The starting design is a 64-residue minibinder of three helices, set against a mostly helical face of its target, a bacterial HEPN domain-containing protein.

Target: MLKHAKSWLTNLDRASDDRKEHSVRAVRNVIIASRETAVYMRSMKDTGNQSHETEAHLSILWTELSFALQDIGITKLAKRCQIKGMHWANPNHYDEDFLQKADVGLERMEKLANEILVQINR

Starting design: ESDIARFARAFGRHMRRLLERLRGNRRRAAQFREFFRQLAAMSGDNPELQRQSRRFARRFEALL

From the binder's first helix, Phe7 and Phe11 rest on the target around Ala56 and Ala89, while Arg13 and His14 engage target Glu53. From the second, Phe32 and Phe35 cover a patch spanning target Thr63, Phe67 and Met86, and Arg27 and Arg28 pair with target Asp71. The third helix makes little contact.

All structures and effects here are computed from structure predictions, not measured. Each round tests one substitution against the parent, the best design so far.

## Round 1: Phe35→Met

What happens when Phe35, in the binder's second helix, becomes methionine?

Result: Predicted binding is much weaker. The parent's ring lies against target Thr63, Gly85 and Met86, whereas the variant cannot be placed reliably on the target. Methionine is also hydrophobic, but its flexible chain may be a poor substitute for a broad, rigid ring.

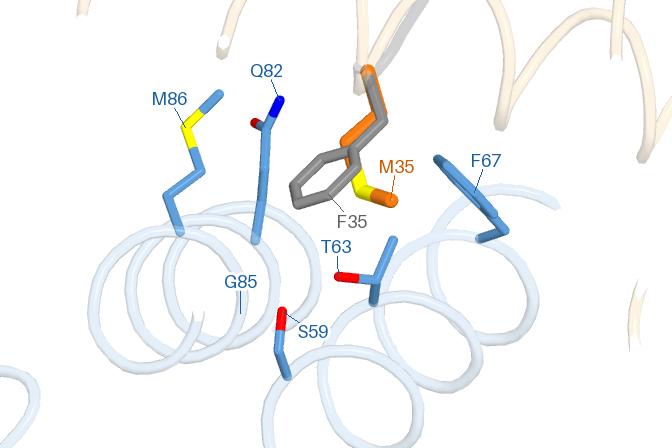
Phe35→Met overlaid on the parent's pose, with the old side chain gray, the new one orange and target residues, including Thr63, Gly85 and Met86, blue. Each close-up shows one of several predicted models, with close polar atoms joined by dashes; only those that persist from model to model count as bonds in the text.

## Round 2: Arg28→Leu

How does the binder respond to Arg28→Leu in the same helix?

Result: The substitution is predicted to weaken binding greatly. Arg28 both leans on target Phe67 and forms a salt bridge with Asp71. Leucine could in principle do the packing but has no charge to offer, which may be why no dependable binding arrangement emerges.

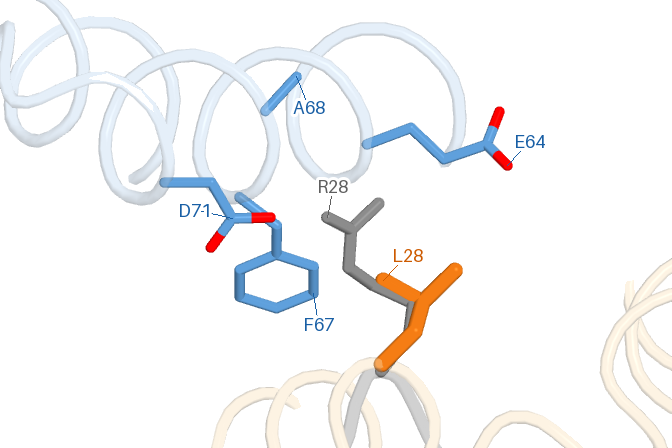
Arg28→Leu overlaid on the parent's pose, beside target Phe67 and Asp71.

## Round 3: Gln38→Tyr

What does Gln38→Tyr do, farther along the binder's second helix?

Result: It is predicted to be strongly deleterious. Glutamine hydrogen-bonds to target Gln82 and touches Met86; with tyrosine, the binder's placement becomes uncertain. The bulky ring probably cannot put a polar group where the amide sits.

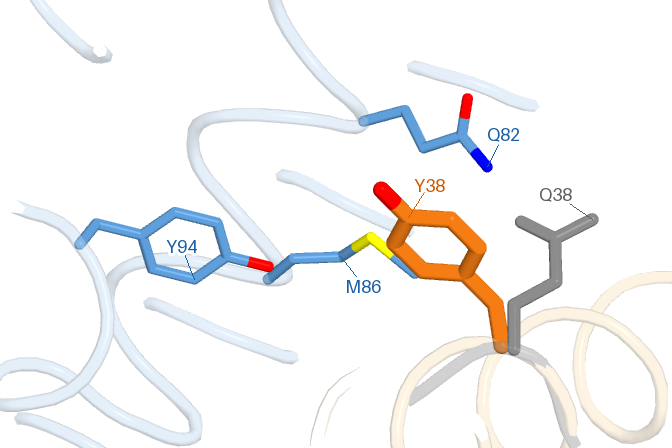
Gln38→Tyr overlaid on the parent's pose, near target Gln82, Met86 and Tyr94.

## Round 4: Leu18→Ile

In the binder's first helix, what follows from exchanging Leu18 for its isomer, isoleucine?

Result: Predicted binding is far weaker. Leu18 only grazes target Ile60 and Glu64, yet the variant has no well-defined docking position. Such light contacts do not explain the drop, though isoleucine's branch next to the backbone may suit this helix less well.

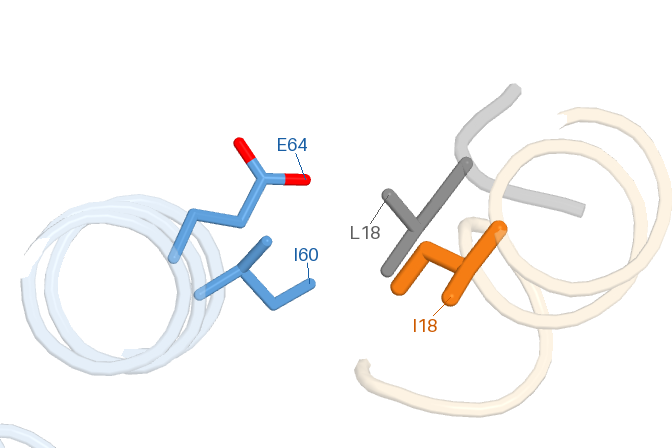
Leu18→Ile, with target Ile60 and Glu64.

## Round 5: Leu18→Phe

And if the same position takes an aromatic ring, through Leu18→Phe?

Result: This too is predicted to weaken binding sharply. Leucine's light touch on target Ile60 and Glu64 gives way to a complex too uncertain to interpret. Both replacements are hydrophobic, suggesting that leucine's particular shape matters.

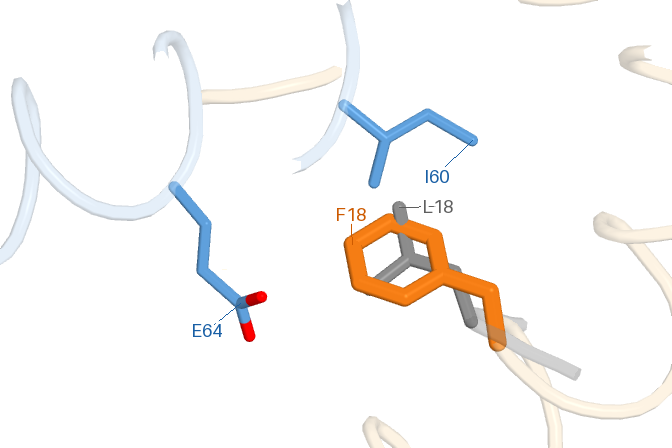
Leu18→Phe, with target Ile60 and Glu64.

## Round 6: Gln31→Asn

What is the effect of Gln31→Asn in the binder's second helix?

Result: Binding is predicted to be much weaker. Gln31 rests against target Phe67, and the variant finds no convincing position. Asparagine keeps the amide but is one carbon shorter and less comfortable in helices, so either reach or helix stability could be responsible.

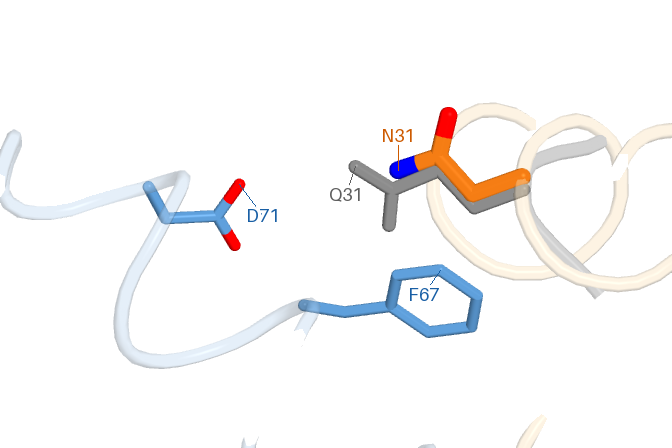
Gln31→Asn overlaid on the parent's pose, near target Phe67 and Asp71.

## Round 7: Phe11→Ala

How does Phe11→Ala, in the binder's first helix, compare with the parent?

Result: It is predicted to be roughly neutral and is not kept. The ring contacts target Ala56, Ser59, Ile60 and Ala89, while alanine merely brushes Ala56. A side chain can evidently touch a wide area without being essential to the prediction.

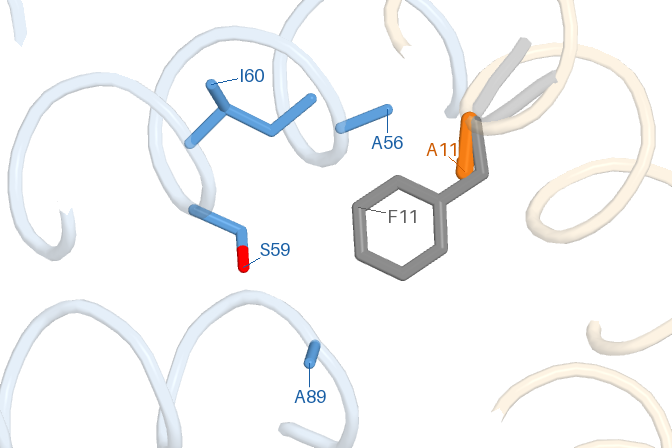
Phe11→Ala, with target Ala56, Ser59, Ile60 and Ala89.

## Round 8: Phe35→Thr

Back in the binder's second helix, what comes of Phe35→Thr?

Result: The change is predicted to be highly deleterious. With the ring gone from target Thr63, Gly85 and Met86, the binder has no reliable placement. Threonine is probably too small and polar to cover this patch.

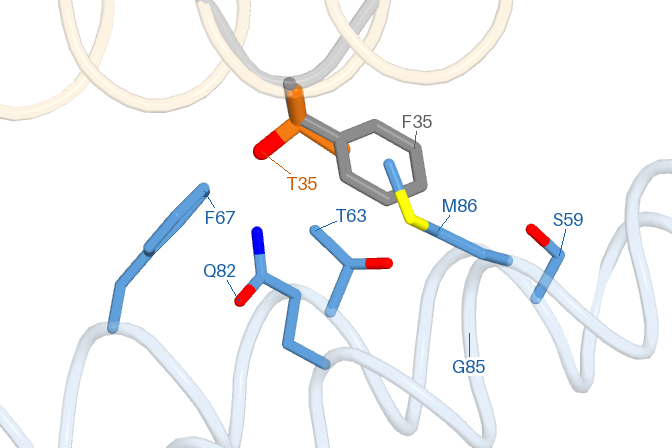
Phe35→Thr overlaid on the parent's pose, near target Thr63, Gly85 and Met86.

## Round 9: Ser53→Ala

What does Ser53→Ala do in the binder's third helix?

Result: Predicted binding is stronger, and this variant becomes the parent. Neither residue makes lasting contact with the target. Elsewhere, binder Phe7 gains packing on target Pro91, and binder Ala10 on His52, while binder Met42 leaves target Tyr94 and binder Asp45 loses its hydrogen bond to His93. Alanine favors helices more than serine does, so the benefit may come from a steadier fold.

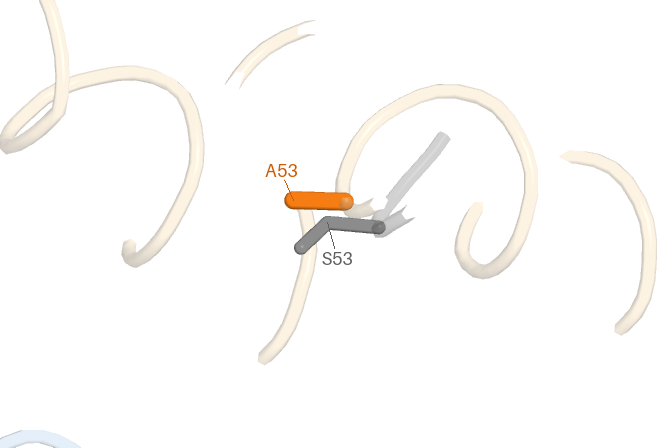
Ser53→Ala, with no target residue close enough to be drawn.

## Round 10: Arg28→Leu

With Ala53 now in the binder, how does Arg28→Leu fare?

Result: Once more, predicted binding is far weaker. Removing the arginine that spans target Phe67 and Asp71 again leaves the docking uncertain. The same outcome in two backgrounds supports a need for its length, its charge or both.

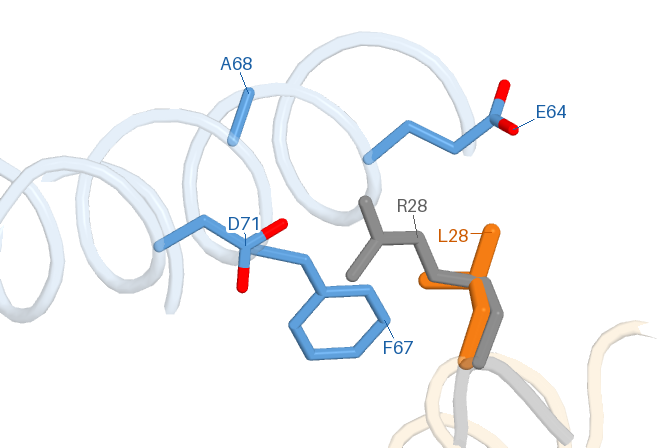
Arg28→Leu overlaid on the current parent's pose, beside target Phe67 and Asp71.

## Round 11: Arg27→Phe

What about its neighbor in the binder, with Arg27→Phe?

Result: The substitution is predicted to weaken binding severely. Arginine's salt bridge to target Asp71 is reduced to a glancing contact, and binder His14 loses its hydrogen bond to the backbone of target Glu53. An uncharged ring is likely a poor partner for the aspartate.

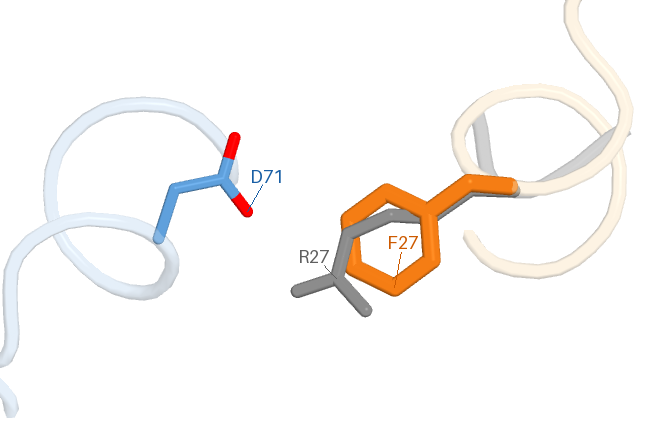
Arg27→Phe, with target Asp71.

## Round 12: Ala10→Gln

What happens when Ala10, in the binder's first helix, becomes glutamine?

Result: Predicted binding is much weaker. Alanine sits against target His52 and Glu53. Glutamine keeps the His52 contact and hydrogen-bonds to the Glu53 backbone, but binder Asp3 no longer touches His52. The longer side chain may crowd a close-fitting spot, costing more than the new bond returns.

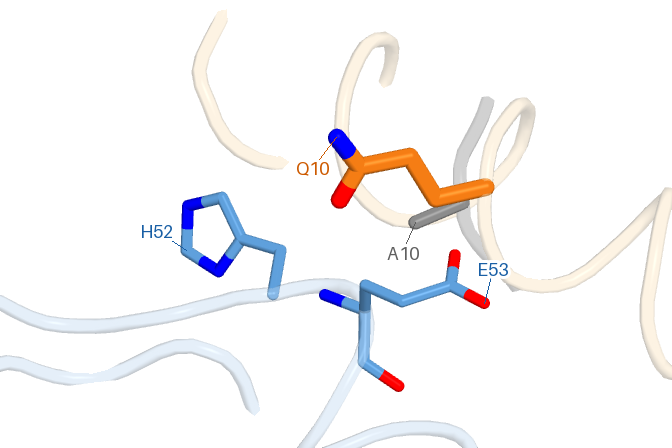
Ala10→Gln, with target His52 and Glu53.

## Round 13: Phe35→Tyr

How does the binder take an added hydroxyl, through Phe35→Tyr?

Result: Binding is predicted to be weaker. Tyrosine still lies on target Thr63 and Met86 but trades Gly85 for Phe67. Binder Gln31 gains a hydrogen bond to target Asp71, while binder Gln38 loses its packing on Met86. The ring seems to preserve the docking, with the hydroxyl forcing a less favorable fit.

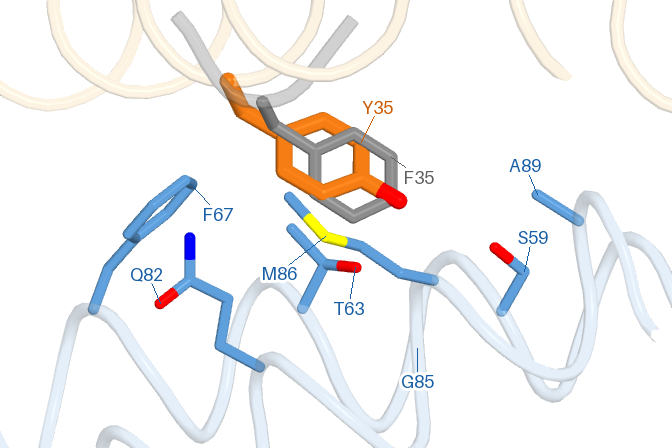
Phe35→Tyr, with target residues including Thr63, Phe67, Gly85 and Met86.

## Round 14: Phe35→Asn

What does an amide do at that position, with Phe35→Asn?

Result: It is predicted to be strongly deleterious. Phenylalanine's packing on target Thr63, Gly85 and Met86 gives way to an unresolved binding position. Methionine, threonine and asparagine all cost more than tyrosine, which points to a need for an aromatic ring.

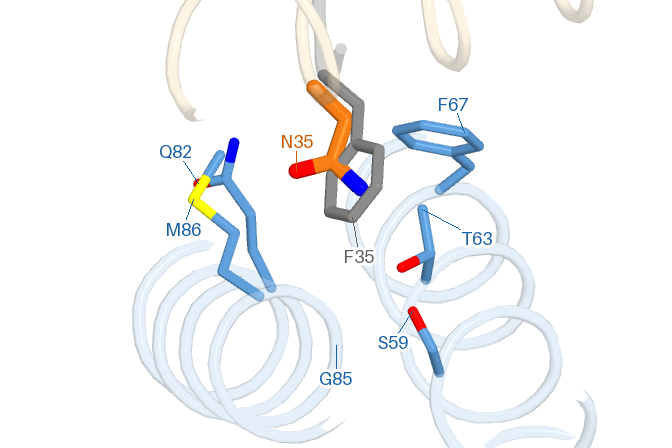
Phe35→Asn overlaid on the parent's pose, near target Thr63, Gly85 and Met86.

## Round 15: Leu39→Trp

One turn along the binder's second helix, what is the effect of Leu39→Trp?

Result: Predicted binding is about the same, so leucine stays. Tryptophan retains leucine's contact with target Ala89, hydrogen-bonds to that residue's backbone and also reaches Met86. The cost of accommodating the large ring may offset these additions.

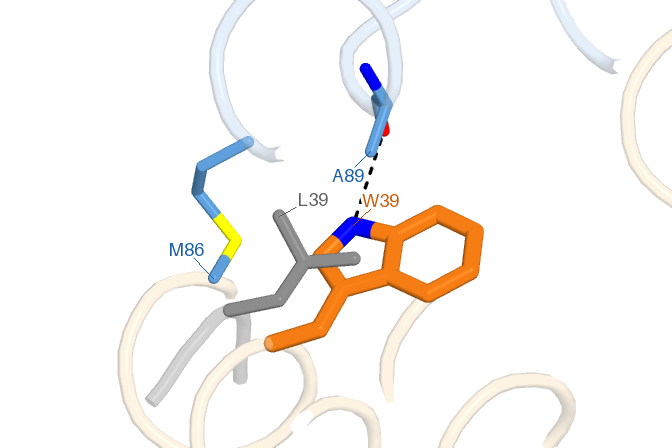
Leu39→Trp, with target Met86 and Ala89.

## Round 16: Ile4→Lys

What follows from Ile4→Lys, near the start of the binder's first helix?

Result: It is predicted to strengthen binding, and Lys4 joins Ala53 in the parent. Neither side chain touches the target consistently. Binder Met15 now meets target Ile60 and binder Asp45 hydrogen-bonds to target Asn90, while binder Phe35 loses contact with Gly85. Lysine may suit an exposed position better, or complement the acidic target face from a distance, but the contacts do not settle the cause.

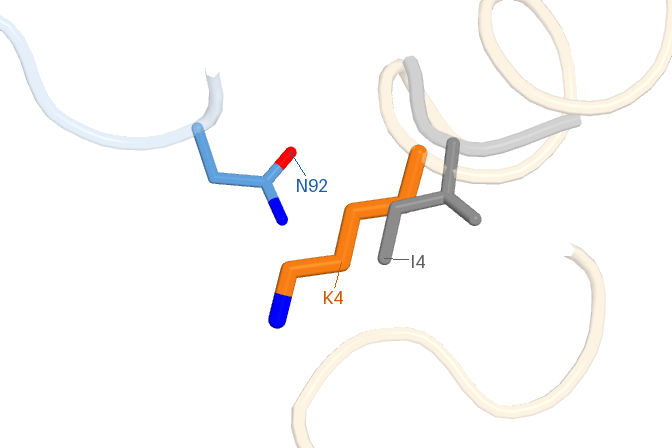
Ile4→Lys, with target Asn92.

## Round 17: Phe32→Leu

How does Phe32→Leu, in the binder's second helix, affect the design?

Result: Predicted binding is far weaker. Phenylalanine reaches target Thr63, Glu64 and Phe67, whereas leucine holds only Phe67. Binder Leu39 also loses its contact with target Met86, although binder Met42 regains Tyr94. Leucine appears too small to span the surface that the ring covers.

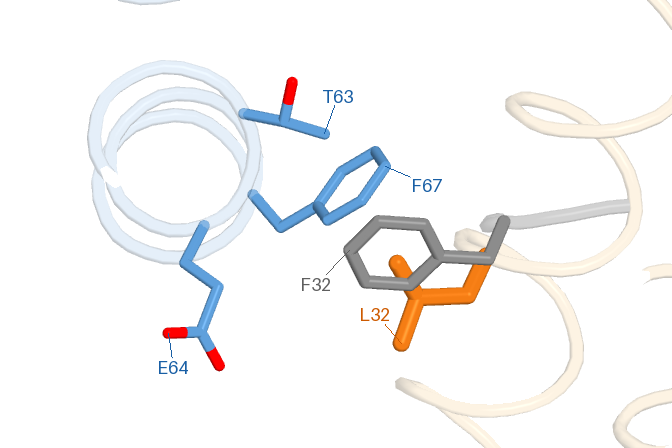
Phe32→Leu, with target Thr63, Glu64 and Phe67.

## Round 18: Met15→Ala

What happens when Met15, in the binder's first helix, becomes alanine?

Result: The substitution is predicted to be beneficial and is carried forward. Methionine presses on target Ile60, which alanine hardly reaches, but binder Ala10 picks up packing on target Glu53. A small, helix-friendly residue may let the first helix settle more comfortably against the target.

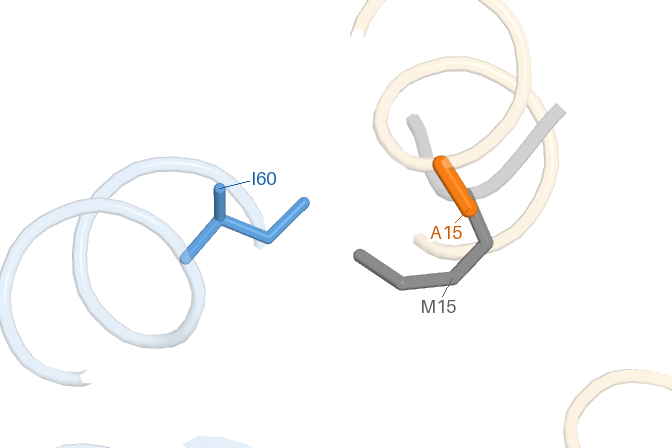
Met15→Ala, with target Ile60.

## Round 19: Arg27→Lys

What does exchanging one basic residue for another, Arg27→Lys, do in the binder's second helix?

Result: Predicted binding is essentially unchanged, and the parent keeps arginine. Lysine preserves the salt bridge to target Asp71 without arginine's additional packing there, and binder Gln38 loses its hydrogen bond to target Gln82. Set beside Arg27→Phe, this suggests that positive charge is the main requirement.

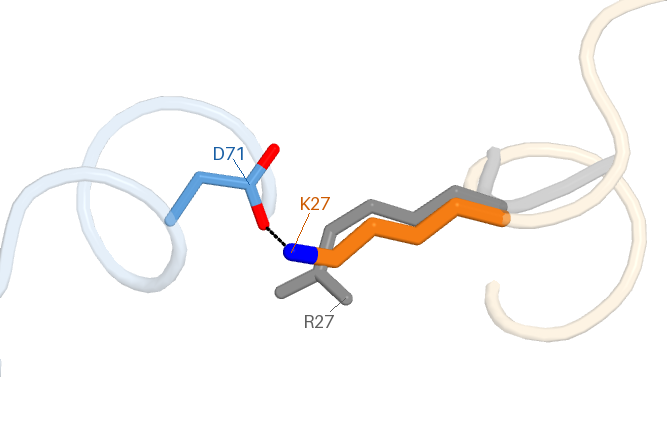
Arg27→Lys, with target Asp71.

## The best design

The top-ranked variant carries Ile4→Lys, Met15→Ala and Ser53→Ala. Its interface is modelled with confidence, and its predicted binding is much stronger than the starting design's.

Final design: ESDKARFARAFGRHARRLLERLRGNRRRAAQFREFFRQLAAMSGDNPELQRQARRFARRFEALL

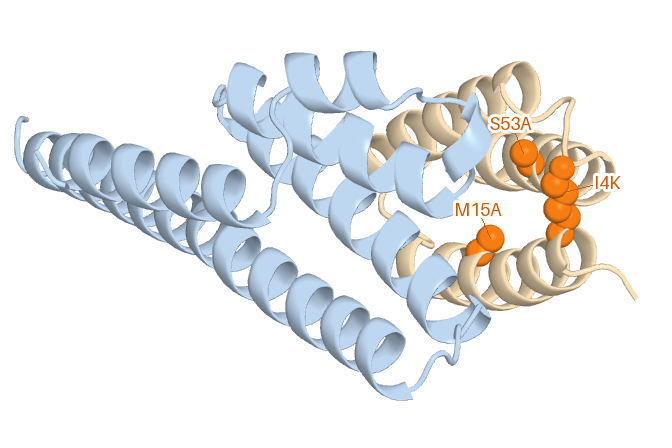
The final complex, with the target pale blue, the binder pale orange and the substituted side chains Lys4, Ala15 and Ala53 as orange spheres.

## What this target wants from a binder

The predictions favor a second helix that combines aromatic packing with positive charge. Phenylalanines at binder positions 32 and 35 cover the target surface around Thr63, Phe67 and Met86, and even tyrosine falls short at 35. Target Asp71 is best met by arginine at binder position 28 and either arginine or lysine at 27. Binder Gln31 and Gln38, which hydrogen-bond to target Asp71 and Gln82 in the final model, are each preferred to the one alternative tried.

On the binder's first helix, the predictions favor alanine at 10 and 15 and leucine at 18. Phe7, Arg13, His14 and Arg21 also contact the target, but their importance is untested. Away from direct contact, binder Lys4 and Ala53 are favored, possibly because they support the fold.

The changes to avoid are removing the second helix's interface rings, placing hydrophobic residues opposite target Asp71 and putting a longer side chain such as glutamine at binder position 10. Extra contact alone is a poor guide: shrinking binder Phe11 and enlarging binder Leu39 both leave predicted binding about where it was.